The binder covered a patch of β-sheet on a CarD family transcriptional regulator from Bacillota, together with a neighbouring hairpin and a short helix. This surface offered an exposed strand edge and several nonpolar side chains, bordered by charged residues.

Target sequence: MFKVGDRVVYPLHGAGIIEAIEEREILGQRHRYYIMRMPVGEMRVMIPTTAARECGLRAVIPAGQVQEVLDVLRAGATPMAGNWNHRYRENADKLKSGDIFEVAEVVRNLSSREREKGLSTGERRMLDTARQILISELALAAGLSEGEATSLVDRQLDASSADNDRGAAEA

Starting minibinder, 79 residues: PSRLVRIGQRLAREFDAELRSRGMTLRAVRMVETGNLLVVRALFEDVDGRLREHEIEVLADKGHIAPVVAEREVPVPPQ

Predicted complex (target, then binder):
Amino acid sequence: MFKVGDRVVYPLHGAGIIEAIEEREILGQRHRYYIMRMPVGEMRVMIPTTAARECGLRAVIPAGQVQEVLDVLRAGATPMAGNWNHRYRENADKLKSGDIFEVAEVVRNLSSREREKGLSTGERRMLDTARQILISELALAAGLSEGEATSLVDRQLDASSADNDRGAAEA
Amino acid sequence: PSRLVRIGQRLAREFDAELRSRGMTLRAVRMVETGNLLVVRALFEDVDGRLREHEIEVLADKGHIAPVVAEREVPVPPQ
């Protein structure tokens, strides 16, 4: 059960804050709703309290875990499936999982692919979605603005690229 | 009309009422239903005369009672 003021993640859309818990009547039926505001994208979502678990609603990670997420972004990209359909499905499954570490892996790996080979239109949309989800959660977890969280993510991705180049030069 | 469309129509009427209370004008409403999802786009004119667009997404739960509703402002295409 979440409370007003709780910072929560709604899968595939990102992180927000519970503004209110209200009874609303829709098609003659009254239900209790979480009213959450997503700072990124200025989105408001009404989720029936009875459906929250089924929808995958979860708490934003504690501030103490932010560095672990950034470490995932800074690490070297991992192999992805060679076949486009398999690769797309694997990444899509990671985004649906609601696990911020898996989302960070998608961001890292697709960002690396973009630099090296470019992305298909579908992969570009997926990267944009993954970035939005990740940035929104990190912003709320770390108390950052959207712009500050974006810069933080990009610094990790740039540092990962620089580390790879340094390793290659030493070989 | 489908259950999703009836929900969308009610939400659009509520948005229209809110706009009027703030001196704004609803210009057009579009609805697209795909499976369990209804997307409503409400084009409106703000107090400064600028065109803005409000998007409402209504997602039906599997044969169950209360839909998830998401709202946001989206960019209006240039023209």
């Amino acid at each position: 059960m979440f409370k007003v003021g709780d910072r929560v993640v709604y899968p595939l859309h990102g992180a927000g804050i519970i503004e209110a818990i209200e009874e609303r009547e829709i098609l003659g039926q009254r239900h209790r709703y979480y009213i959450m505001r997503m700072p990124v994208g200025e989105m408001r979502v009404m989720i029936p309290t009875t459906a929250a678990r089924e929808c995958g609603l979860r708490a934003v990670i504690p501030a103490g875990q932010v560095q672990e997420v950034l470490d995932v972004l800074r690490a070297g990209a991992t192999p992805m499936a060679g076949n486009w359909n398999h690769r797309y499905r694997e990444n899509a499954d990671k985004l649906k999982s609601g696990d911020i570490f898996e989302v960070a892996e998608v961001v890292r790996n697709l960002s690396s692919r973009e630099r090296e080979k470019g992305l298909s239109t579908g992969e570009r949309r997926m990267l944009d979605t993954a970035r939005q989800i990740l940035i929104s959660e990190l912003a709320l977890a770390a108390g950052l603005s959207e712009g500050e969280a974006t810069s933080l993510v990009d610094r990790q991705l740039d540092a990962s690229s620089a580390d790879n180049d340094r390793g290659a030069a030493e070989a | 009309p489908s259950r999703l469309v009836r929900i969308g129509q009610r939400l659009a009427r509520e948005f229209d009422a809110e706009l009027r209370s703030r001196g704004m004008t609803l210009r057009a409403v579009r609805m697209v239903e795909t499976g369990n999802l209804l997307v409503v786009r409400a084009l409106f004119e703000d107090v400064d005369g600028r065109l803005r667009e409000h998007e409402i997404e209504v997602l039906a739960d599997k044969g169950h009672i209360a839909p998830v509703v998401a709202e946001r402002e989206v960019p209006v295409p240039p023209q």

In the starting design, the binder's fourth strand paired with the backbone of target Arg44 and Met46, while its first helix lay against target Ile26 and Leu27. All structures were predictions, and outcomes came from scoring their interfaces rather than from experiment. Each step was compared with the parent, the best design up to that point. Residues below belong to the binder unless assigned to the target.

## Step 1: Position 61

Changing aspartate 61 to valine was predicted to stabilize the complex greatly. The aspartate had placed a negative charge near target Glu54, whereas valine rested against that residue and target Ala51, probably replacing repulsion with nonpolar contact. Pro67 also gained a backbone hydrogen bond to target Tyr33. This variant became the parent.

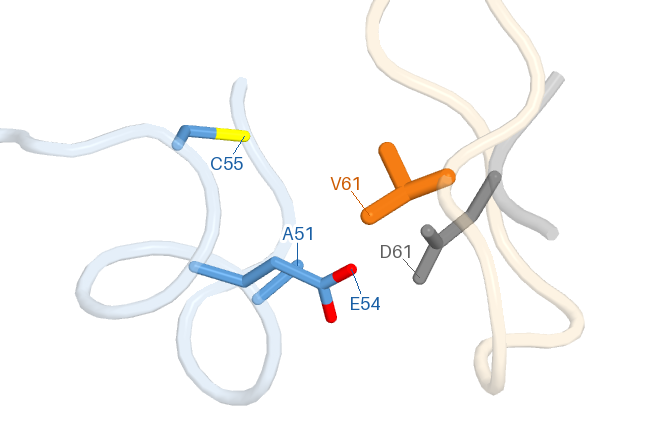
Aspartate 61 (gray) to valine (orange), with target Ala51, Glu54 and Cys55 in blue. Dashes in these pictures mark polar contacts in a single prediction; the text goes by what most predictions agree on, which may be fewer bonds.

## Step 2: Positions 67, 68 and 69

Proline 67 to tyrosine, valine 68 to tryptophan and valine 69 to glutamine together scored far below the parent. The original residues had engaged target Tyr33, Tyr10, Ile47 and Met46, but the variant could not be placed reliably. Added bulk may have disrupted the strand pairing.

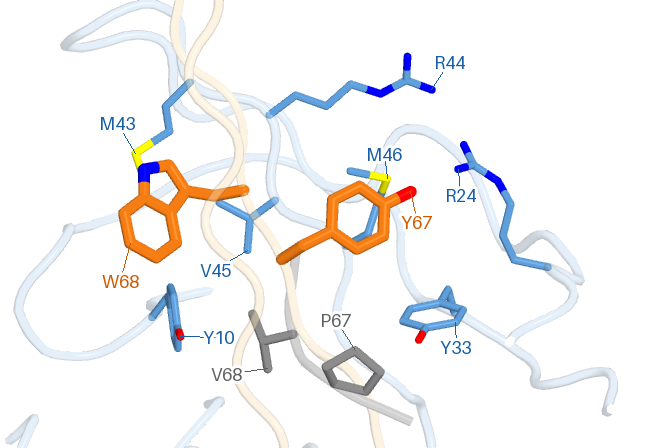
Valine 68 to tryptophan and proline 67 to tyrosine, overlaid on the parent's pose near target Tyr10, Tyr33 and Met46.

## Step 3: Position 69

Valine 69 to isoleucine was predicted to be beneficial and was carried forward. This strand position kept its backbone hydrogen bond and packing with target Met46, and the extra methyl group may have improved the fit. Elsewhere, Glu14 gained a salt bridge with target Arg24.

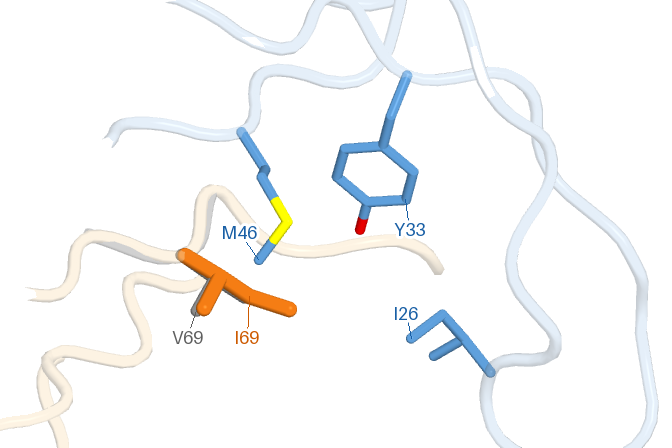
Valine 69 to isoleucine, beside target Ile26, Tyr33 and Met46.

## Step 4: Position 66

Alanine 66 to methionine was predicted to destabilize the complex severely. The loop alanine had nestled among target His31, Tyr33 and Pro48. Methionine instead met target Ile26 and His31, while Pro67 and Arg3 lost contacts, suggesting that the longer side chain displaced the loop.

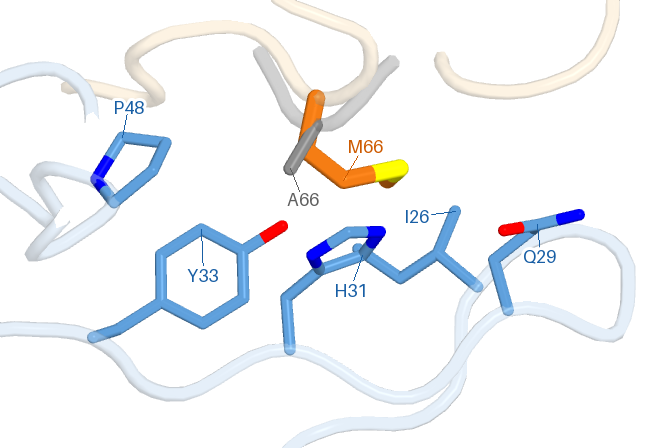
Alanine 66 to methionine, among target Ile26, His31, Tyr33 and Pro48.

## Step 5: Position 68

Valine 68 to phenylalanine was far inferior by the score. Valine had sat against target Tyr10 and Ile47, and the variant had no dependable binding geometry. The site probably lacked room for an aromatic ring.

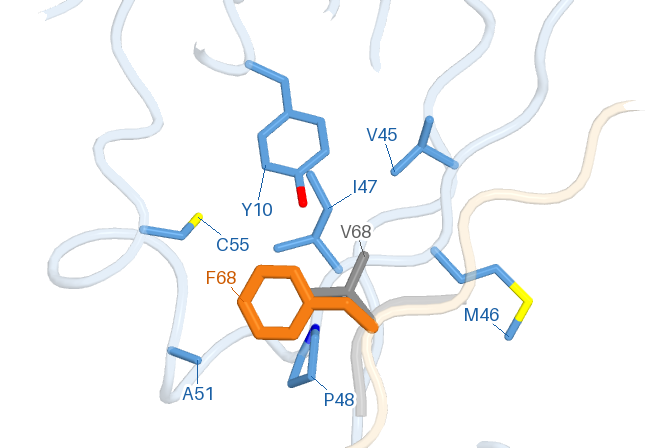
Valine 68 to phenylalanine, near target Tyr10, Val45 and Ile47.

## Step 6: Position 65

Isoleucine 65 to glutamate was predicted to be neutral, and the parent was retained. Isoleucine had leaned on target His31, whereas glutamate only grazed it and target Gln29. Either that loop contact mattered little, or a new hydrogen bond from Glu57 to target His13 compensated.

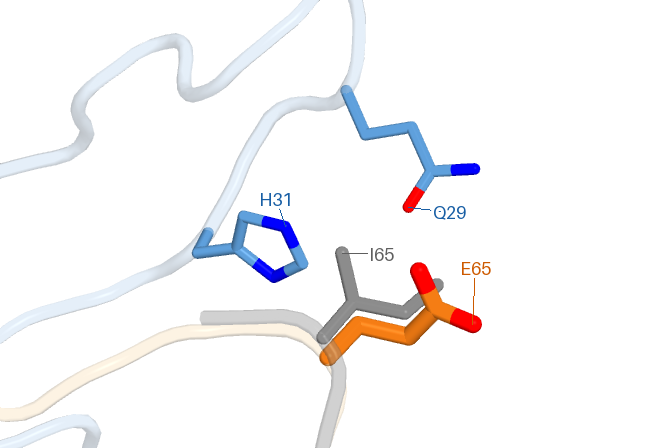
Isoleucine 65 to glutamate, beside target Gln29 and His31.

## Step 7: Positions 10, 66 and 67

Combining arginine 10 to asparagine, alanine 66 to methionine and proline 67 to isoleucine was predicted to be strongly deleterious. The salt bridge to target Glu25 and the hydrogen bond to target Tyr33 disappeared, and Met66 lay against target Cys55. Judging from step 4, the methionine could have sufficed to cause the decline.

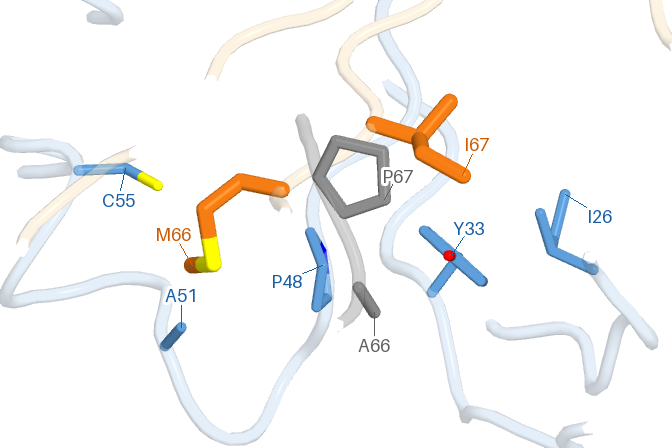
Alanine 66 to methionine and proline 67 to isoleucine, with the parent overlaid on the new pose near target Ile26, Tyr33 and Cys55.

## Step 8: Positions 6, 61 and 64

A variant carrying arginine 6 to glutamate, valine 61 to alanine and histidine 64 to aspartate scored below the parent. Position 6 still only brushed target Leu27, but both loop positions lost their hold on the target helix around Glu54. That loss was a plausible cause, although no change was isolated.

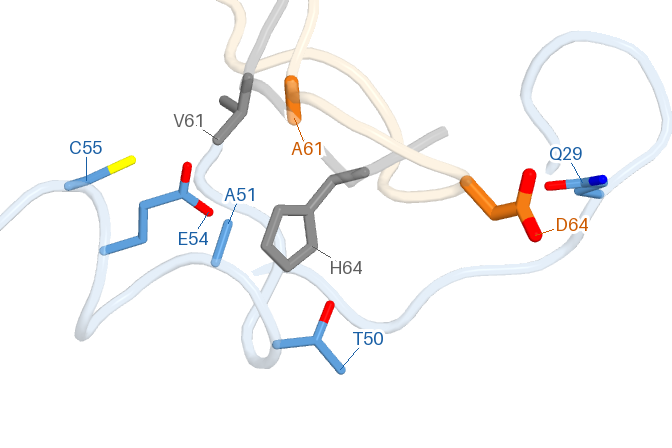
Histidine 64 to aspartate and valine 61 to alanine, near target Ala51, Glu54 and Cys55.

## Step 9: Position 10

Arginine 10 to glutamate scored about level with the parent and was not kept. This helix residue exchanged its salt bridge with target Glu25 for packing against target Ile26 and Leu27 and a hydrogen bond to the latter's backbone. The salt bridge thus appeared replaceable, as did the bond from Pro67 to target Tyr33, which was also lost.

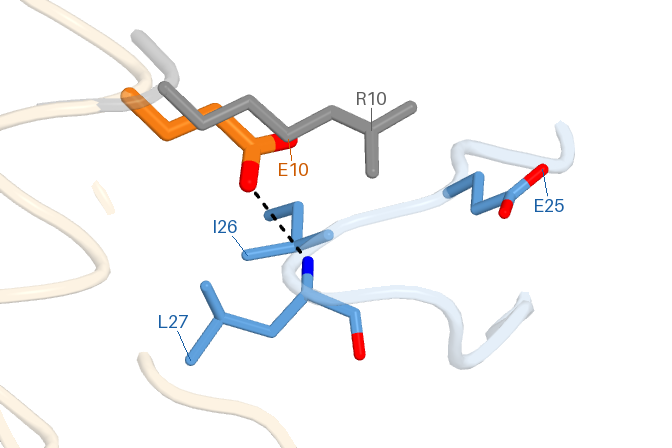
Arginine 10 to glutamate, beside target Glu25, Ile26 and Leu27.

## Step 10: Positions 3, 61 and 66

Marked destabilization was predicted for arginine 3 to tryptophan, valine 61 to glutamate and alanine 66 to threonine. Contacts with target Leu27, Glu54 and Pro48, among others, gave way to an uncertain placement. Renewed repulsion at 61 and crowding at 66 were both possible explanations.

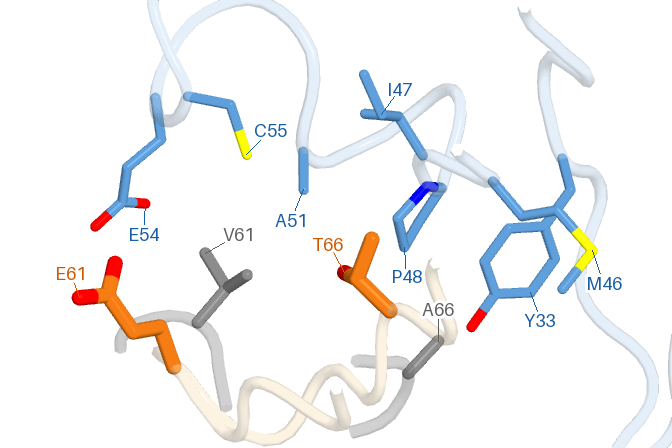
Alanine 66 to threonine and valine 61 to glutamate, overlaid on the parent's pose near target Tyr33, Pro48 and Glu54.

## Step 11: Positions 3, 6 and 65

Arginine 3 to lysine, arginine 6 to glutamate and isoleucine 65 to alanine were jointly predicted to be neutral, leaving the parent in place. Both new helix residues touched target Leu27, while Ala65 scarcely reached target His31. A large side chain at 65 again seemed unnecessary.

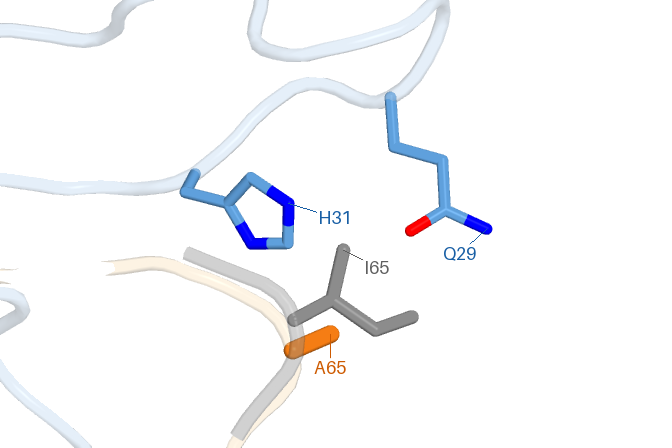
Isoleucine 65 to alanine, near target Gln29 and His31.

## Step 12: Position 64

Histidine 64 to phenylalanine was inferior by the score. The new ring kept the contacts with target Ala51 and Glu54 and added target Thr50, but Pro67 lost its contacts and Ile69 its packing with target Met46. Accommodating phenylalanine may have shifted the adjoining loop and strand.

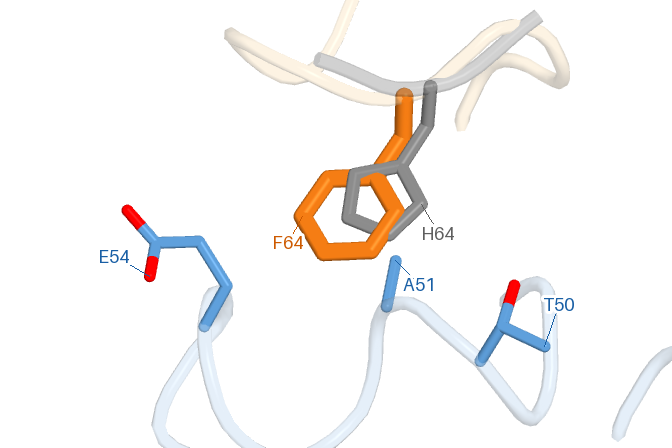
Histidine 64 to phenylalanine, beside target Thr50, Ala51 and Glu54.

## Step 13: Positions 7, 39 and 64

Together, isoleucine 7 to valine, valine 39 to isoleucine and histidine 64 to phenylalanine were predicted to be deleterious. Val7 still met target Ile26 and Leu27, and position 39, in the second strand, still made no lasting contact. Phe64 lost touch with the target helix and, given step 12, was the likeliest cause.

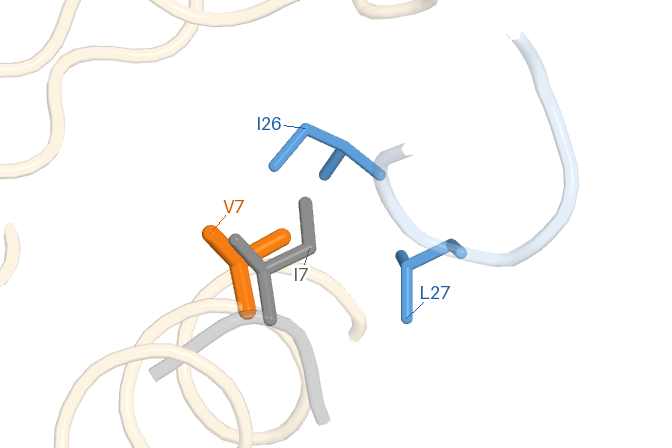
Isoleucine 7 to valine, beside target Ile26 and Leu27.

## Step 14: Positions 64, 69 and 72

Histidine 64 to threonine, isoleucine 69 to tryptophan and arginine 72 to glutamine scored far below the parent. These positions had contacted the target's helix, Met46 and Met43, respectively, and no trustworthy arrangement emerged for the variant. Tryptophan may have been too large for the paired strand, but it was not tested alone.

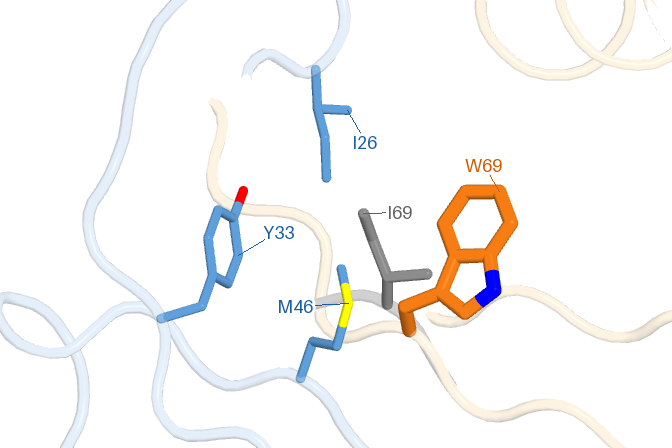
Isoleucine 69 to tryptophan, near target Ile26, Tyr33 and Met46.

## Step 15: Positions 10, 66 and 71

Arginine 10 to tyrosine, alanine 66 to leucine and glutamate 71 to aspartate were predicted to destabilize the complex greatly. Tyr10 bonded to the backbone of target Glu25, and Asp71 preserved the pairing with target Arg44. However, Leu66 lacked alanine's contact with target Tyr33, and Arg3, Ile7 and Glu14 lost contacts, again consistent with crowding at 66.

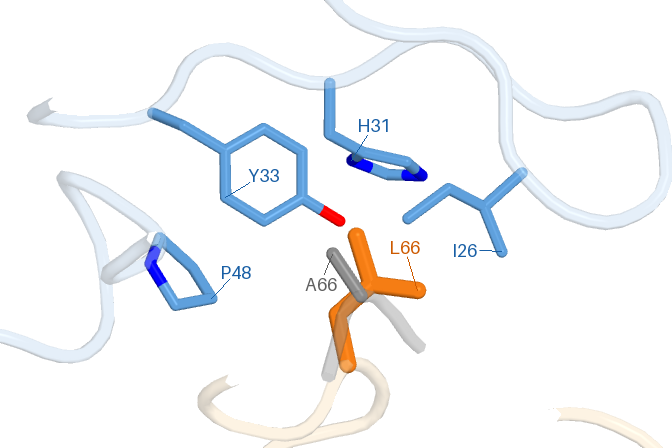
Alanine 66 to leucine, among target His31, Tyr33 and Pro48.

## Step 16: Positions 66, 69 and 72

The combination of alanine 66 to isoleucine, isoleucine 69 to valine and arginine 72 to lysine was far inferior by the score. Its position on the target was unresolved. Besides reversing step 3, it put a branched side chain where alanine had fitted beside target His31 and Pro48, probably the greater cost.

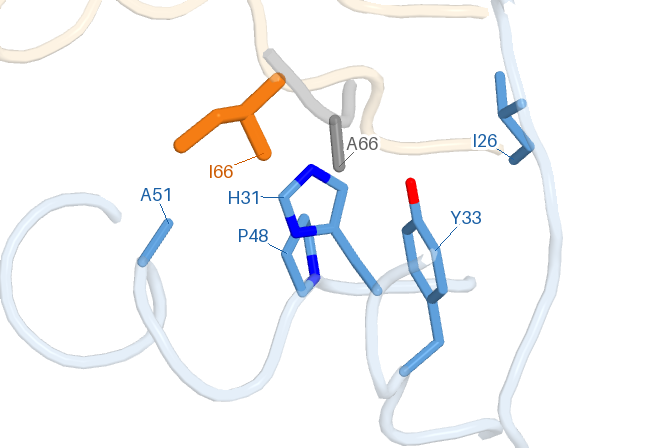
Alanine 66 to isoleucine, near target His31, Tyr33 and Pro48.

## Step 17: Positions 7, 10 and 65

Isoleucine 7 to valine, arginine 10 to glutamine and isoleucine 65 to glutamate scored above the parent, and all were carried forward. Gln10 replaced the salt bridge with hydrogen bonds to the backbone of target Glu25 and Leu27. Val7 preserved its packing, Glu65 only skimmed the target, and Val61 regained target Ala51. The glutamine amide may have suited the hairpin backbone, but its contribution was not isolated.

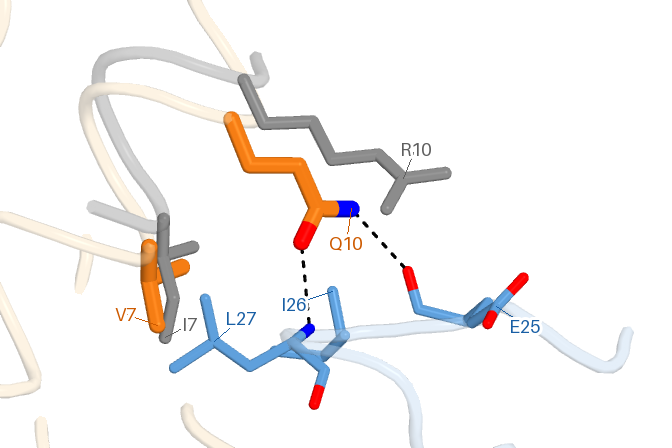
Isoleucine 7 to valine and arginine 10 to glutamine, beside target Glu25, Ile26 and Leu27.

## Step 18: Position 14

Glutamate 14 to asparagine was predicted to be neutral and was not adopted. The helix lost its salt bridge with target Arg24, which evidently added little, as is common for charge pairs exposed to water.

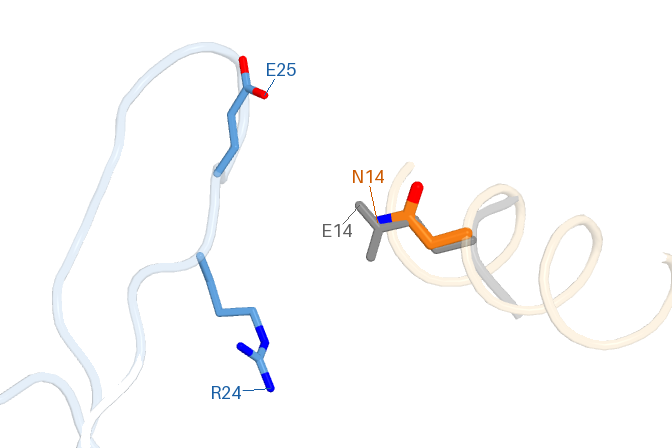
Glutamate 14 to asparagine, near target Arg24 and Glu25.

## What the predictions favoured

The best design came from step 17 and scored far above the start, with a confidently modelled interface. It differed from the start in carrying Val7, Gln10, Val61, Glu65 and Ile69.

Final sequence: PSRLVRVGQQLAREFDAELRSRGMTLRAVRMVETGNLLVVRALFEDVDGRLREHEIEVLAVKGHEAPVIAEREVPVPPQ

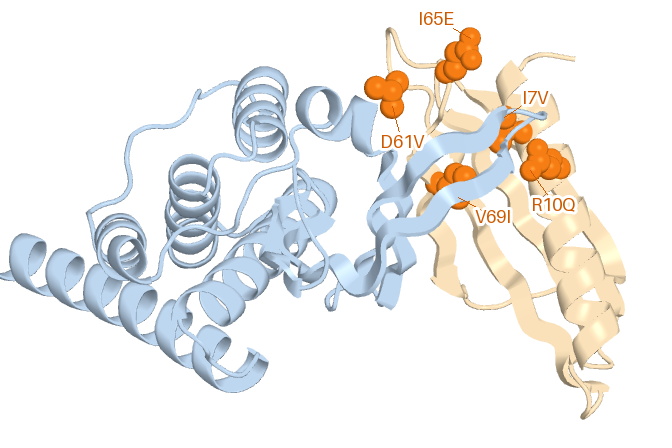
The final complex, with the target in pale blue, the binder in pale orange and side chains that differ from the start as orange spheres.

The modelled interface centred on binder residues 66 to 72, with Ile69 and Glu71 pairing with the backbone of target Met46 and Arg44. Here the predictions favoured closely fitting nonpolar side chains: alanine at 66, valine at 68 and isoleucine at 69. Against the target helix, they preferred valine to aspartate at 61 and histidine to phenylalanine at 64. The binder's first helix was more permissive, with an aliphatic residue at 7 covering target Ile26 and Leu27 and a polar residue at 10 engaging the hairpin. Position 65 tolerated varied chemistry, and the salt bridges from 10 and 14 appeared dispensable. The features to avoid, by these predictions, were negative charge facing target Glu54, bulky aromatic residues in the paired strand and anything larger than alanine at 66.